# Mutating a minibinder against a DUF4145 protein

The target is a DUF4145 domain-containing protein from Actinomycetes, and the binder is a helical miniprotein of 93 residues. All structures and binding effects here are computed, not measured.

Target sequence: MGKFPDWEWWPQVGVSREFEDVPSHISDAASEAHRCFSIQAYRGATALARAVIEASAKEVGITKGVLHKKIEDMEKAGHVRAHIREAAHEVRHLGNEVAHGDFVEPVAKDEAEEALALMAEVLQEVFQSPARVRRVRDKREAKAAARAT

Starting design: MDIEKLKEIKEEIEEIISKGLDEESSKEVSRLLKELIQIGWKNVTEEQREEFIEIVLDNIDTLNQLIILKQAPLLKGLASDFMDNIIDILEKQ

Predicted complex (target, then binder):
């Protein structure tokens, strides 16, 4: 089959992802998690993904207790549906893998990839989807107001 | 007394993070967080030990990674919440 370039000679350049409608301090960290992933810094990527979930809880006013409780409280307060609560818990688990014995176990690529994907789903639920709904509603209401004049 | 010391350490940590992190200030944040945890541990009751340990174990790896990455915006918020959780345990006495 066709050859891909030998990536060993390819300069390693971090590749980020943009997160519109997410508060900048959170979106910057989520983009950094993708940059970490792109340079094979998988533990950094998963740690940032977990931190992004916790910062999202804080952003919506949930600041008390351990992350497990914060994630439960996000669903109870209506910020995430049950499926997204479950996604947030998986990010919590993947980012909370600690040393076994006297070593920190390496984070596998597929684990980091899943953590980033699930993090993105949480950000979409907490921030991006509500922002999109608000924009659609505001446009509809502005049209209605304009017709009434 | 010891709650007031914890609050003083919290304010110092928050001030350091607010100025941005470099190699030296990151080490100072780590040292102060360790001191805060040690003082908290000395002051929890036997009944509070499980809750204290859970909060520390839940947070310490994430905070350490944010310090290593010099992620000041997230660190400020998450460290503040962590420290408040510790102080809240002691205030329940």

The binder meets the target with helices 3 and 4. Its L66, L69, L74 and L78 cover a nonpolar patch that includes target A29, L48, A51 and A55. Around this patch, binder D58, D81 and D88 form salt bridges with target R50, K58 and K64, respectively.

## 1. V56L+D58Q

Binder V56 has no stable target contact, while D58 pairs with target R50, lies against V66 and hydrogen-bonds to the L67 backbone. Predicted binding is essentially unchanged, so the starting design stays. Q58 keeps only the V66 contact, and binder D88 loses its salt bridge. New bridges from binder D61 and D81 to target R43 and K70 may compensate.

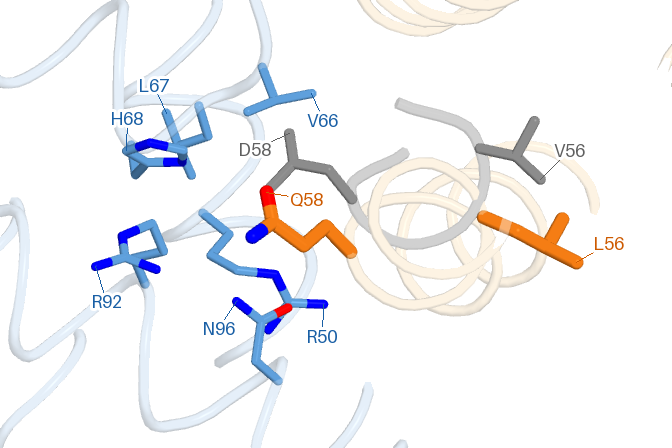
V56L+D58Q with target R50, V66, L67, H68, R92 and N96; old side chains are gray, new ones orange and target residues blue. Here and below, any dashes link polar atoms that lie close in one sampled model; some don't hold up in repeat predictions, and the text doesn't count them.

## 2. I39T+L78I

Binder I39, in helix 2, makes no lasting target contact; L78, in helix 4, rests on target A51 and E54. The pair is predicted to improve binding, and both mutations are carried forward. I78 touches the same residues, and its earlier branching may fit them better, but this mutant cannot separate the two changes.

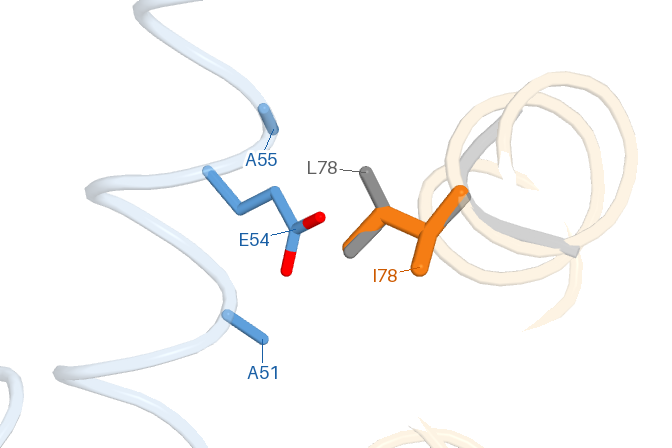
L78I with target A51, E54 and A55.

## 3. L57E

Binder L57 sits in helix 3 without a consistent target partner. Glutamate here is predicted to impair binding greatly and is dropped. E57 only grazes target N96, and binder L74 loses contact with target A55. Leucine may support the binder's own packing, which a charge would disturb.

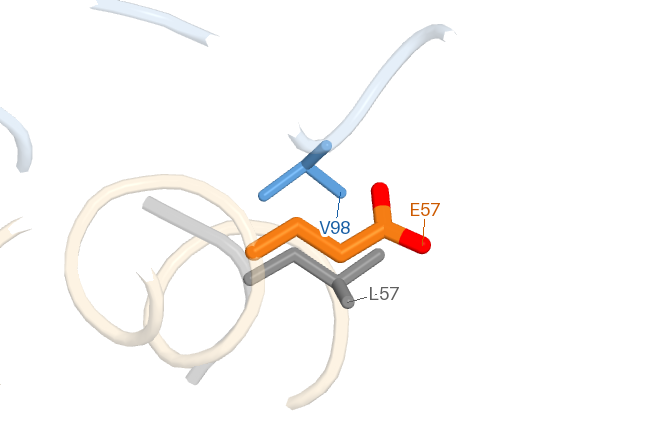
L57E with target V98.

## 4. G77D

Binder G77, in helix 4, only brushes target K58. Aspartate is predicted to improve binding and joins the best design so far. D77 hydrogen-bonds to target H25 and lies against K58. The gain probably comes from these contacts, and perhaps from replacing flexible glycine within a helix.

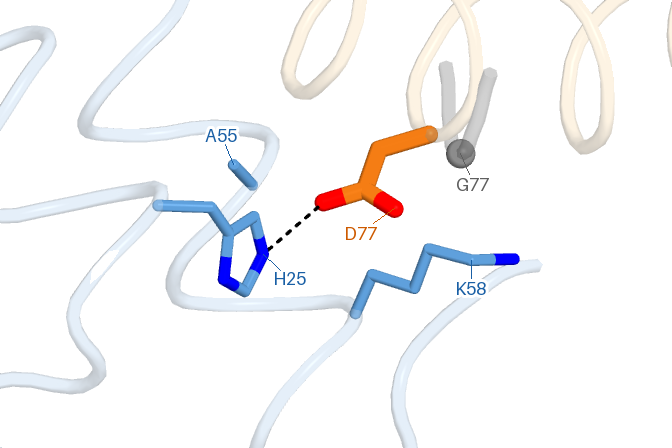
G77D with target H25, A55 and K58.

## 5. L57K

In the best design so far, binder L57 just reaches target N96. Lysine is predicted to impair binding severely, so leucine stays. K57 finds no regular partner, and the contacts do not explain the loss. Since both charges fare badly, the position probably needs a nonpolar side chain.

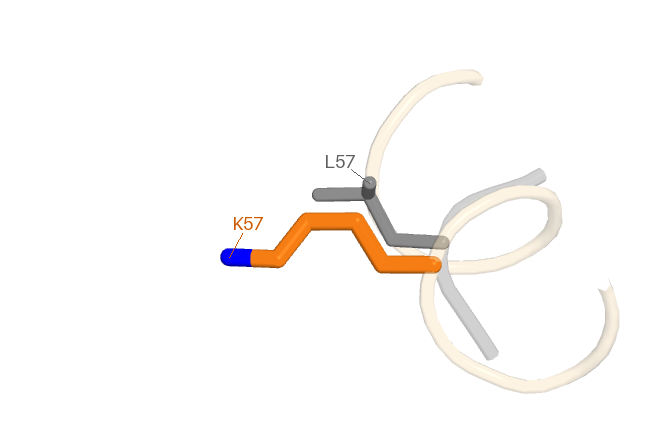
L57K, with no target residue near enough to draw.

## 6. D77E

Binder D77 contacts target H25 and K58. Lengthening it by one methylene is predicted to impair binding sharply, and D77 is retained. E77 keeps both contacts, but binder P73 comes away from target H25. The longer side chain may hold its hydrogen bond only by disturbing the nearby fit.

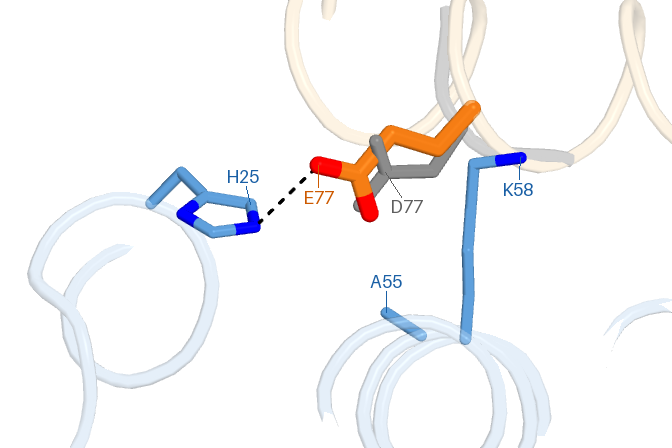
D77E with target H25, A55 and K58.

## 7. D77G+N85D

Binder D77 engages target H25 and K58, while N85, further along helix 4, hydrogen-bonds to the backbone of target G65. Together the mutations are predicted to impair binding, and neither is kept. D85 preserves the backbone bond, but G77 loses the bond to H25, and binder D81 loses a salt bridge to target K70. Removing D77 could explain the result, leaving the effect of N85D unknown.

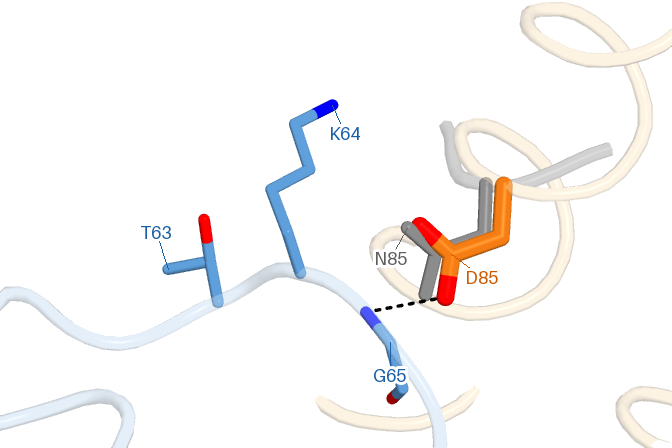
N85D with target T63, K64 and G65.

## 8. L74F

Binder L74, in helix 4, nestles among target H25, A29, A51, V52 and A55. Phenylalanine is predicted to impair binding greatly and is rejected. The mutant cannot be placed reliably on the target, so its contacts are unknown. A rigid aromatic ring is plausibly too bulky for a hollow that suits leucine.

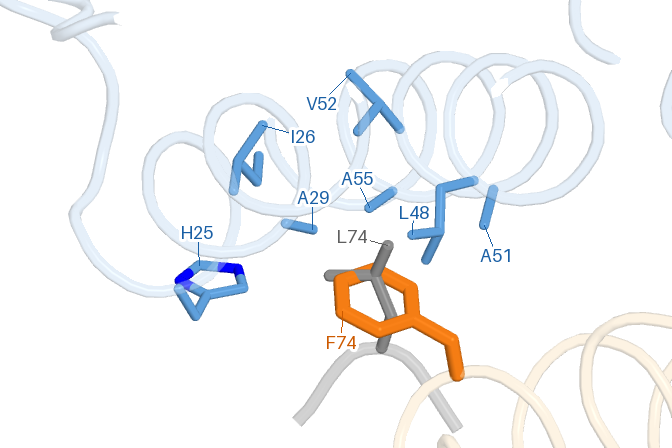
L74F with target H25, I26, A29, L48, A51, V52 and A55.

## 9. I78L

Binder I78 lies on target A51 and E54. Restoring leucine, with T39 still present, is predicted to impair binding heavily, so I78 remains. L78 touches both residues and target A55 as well, showing that an added contact need not help. This single reversion supports a role for isoleucine in mutant 2, probably through its shape.

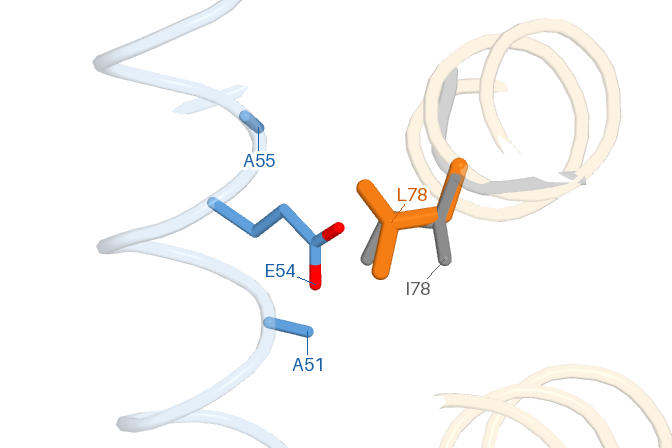
I78L with target A51, E54 and A55.

## 10. D77G+I78K

Binder D77 meets target H25 and K58, and I78 covers target A51 and E54. This combination is predicted to impair binding severely and is discarded. No dependable bound arrangement emerges. Burying lysine against alanine while removing a hydrogen-bonding side chain could be costly, though the two effects cannot be separated.

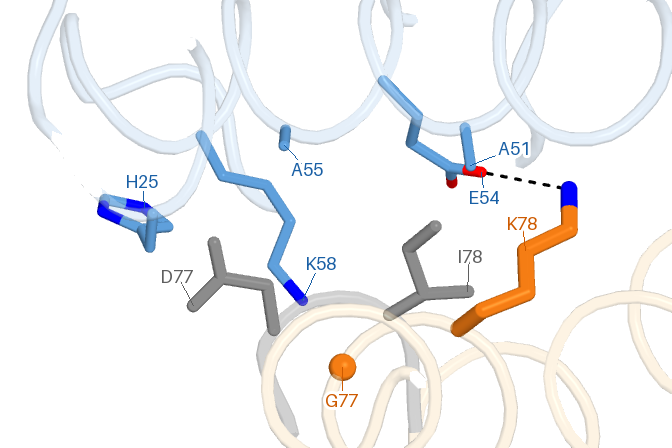
D77G+I78K with target H25, A51, E54, A55 and K58.

## 11. L69F+D81N

Binder L69, in helix 3, leans on target L48; D81, in helix 4, bridges target K58 and K70 and touches T63. The mutant is predicted to impair binding greatly and is set aside. F69 shifts to target C36 and G44, while N81 hydrogen-bonds to target K70 and the G65 backbone. Binder D58 also loses its salt bridge to target R50. Added bulk, lost charge or both may be responsible.

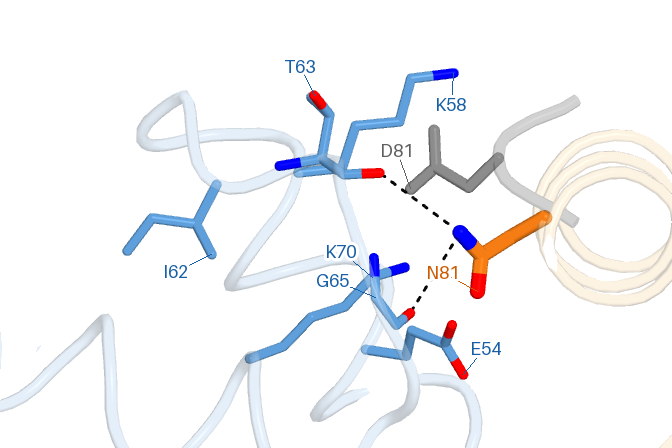
D81N with target E54, K58, I62, T63, G65 and K70.

## 12. D81Q

Here binder D81, the partner of target K58 and K70, changes alone. Glutamine is predicted to impair binding strongly, so aspartate stays. Q81 still touches target K58 and T63 and hydrogen-bonds to K70, but forms neither salt bridge. The lysines seem to need a negative charge at this spot, since a new bridge from binder D77 to K58 does not make up the loss.

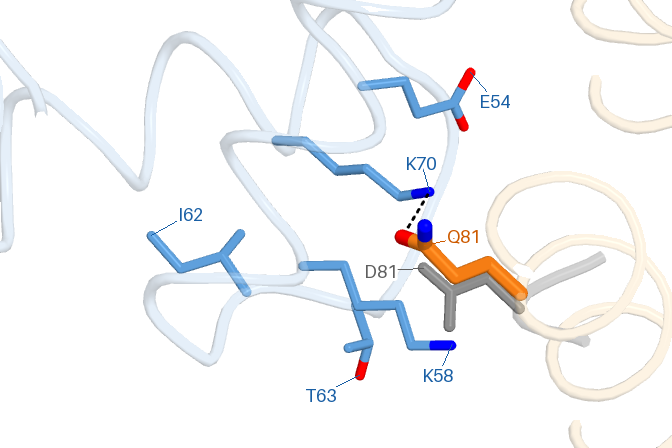
D81Q with target E54, K58, I62, T63 and K70.

## 13. I55L

Binder I55, in helix 3, makes glancing contact with target V66. Its isomer leucine is predicted to improve binding and is carried forward. L55 lightly touches both G65 and V66 in a target loop. Such faint contacts explain little; a better fit to the loop or leucine's greater helix preference may contribute.

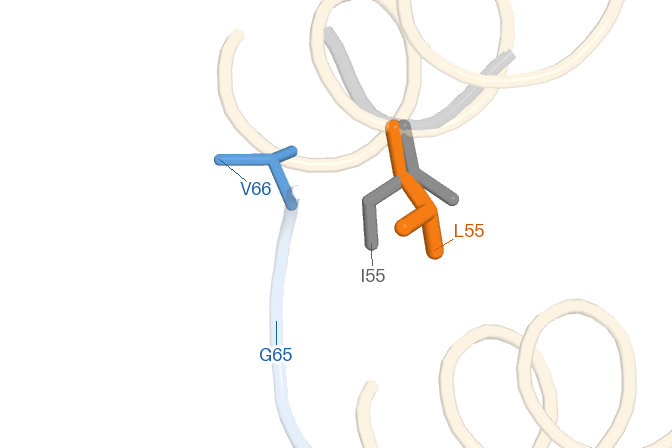
I55L with target G65 and V66.

## 14. D61I

Binder D61, in helix 3, skims target N96. Isoleucine leaves predicted binding about the same, and the best design so far keeps D61. I61 only grazes target G95, N96 and V98, perhaps burying too little nonpolar surface to matter.

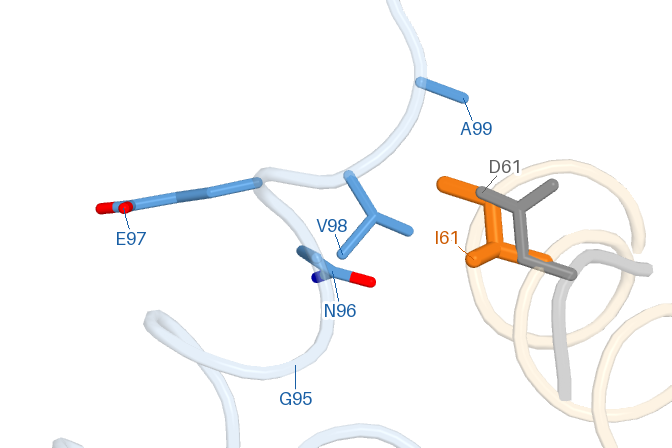
D61I with target G95, N96, E97, V98 and A99.

## 15. N59S

Binder N59, in helix 3, has marginal contact with target E54. The smaller serine is predicted to improve binding and is kept. S59 has no persistent target contact, but binder T62 now rests on target A51, and binder D61 lies against target E97 despite their like charges. The benefit may be indirect, with a smaller side chain letting the helix settle.

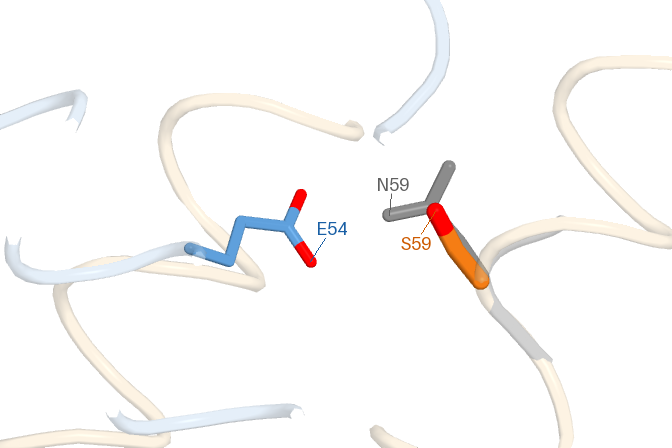
N59S with target E54.

## The final design

The best design overall is I39T+I55L+N59S+G77D+L78I. These mutations together are predicted to improve binding greatly over the start, and the interface is modelled with confidence.

Final sequence: MDIEKLKEIKEEIEEIISKGLDEESSKEVSRLLKELIQTGWKNVTEEQREEFIELVLDSIDTLNQLIILKQAPLLKDIASDFMDNIIDILEKQ

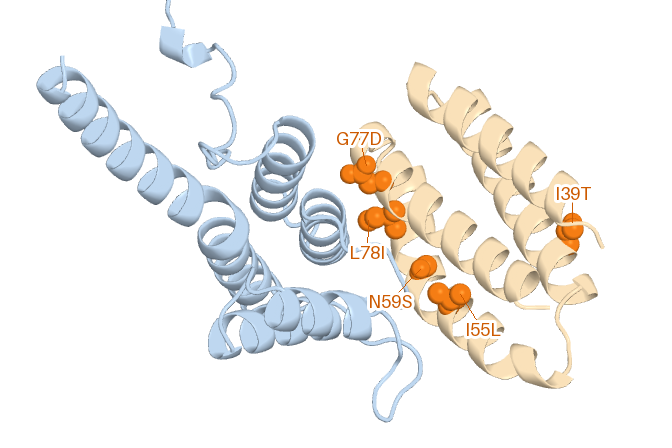
The final complex, with the target pale blue, the binder pale orange and side chains that differ from the start as orange spheres.

## What this target wants

The predictions favor an aliphatic center of well-matched shape: binder L74 in the hollow around target A29, A51 and V52, and isoleucine at 78 over target A51 and E54. Binder L66 and L69 extend this patch, though neither is tested alone.

Beside it, they favor aspartates, with binder D77 reaching target H25 and D81 pairing with target K58 and K70. Binder D58, N85 and D88 add polar contacts, although D58 appears replaceable, at least alongside V56L. At the edge of the interface, leucine is preferred at binder position 55 and serine at 59, while 61 tolerates isoleucine.

The changes to avoid in the binder, on these predictions, are a charge at 57, phenylalanine at 74, glycine or glutamate at 77, leucine and probably lysine at 78, and a neutral amide at 81.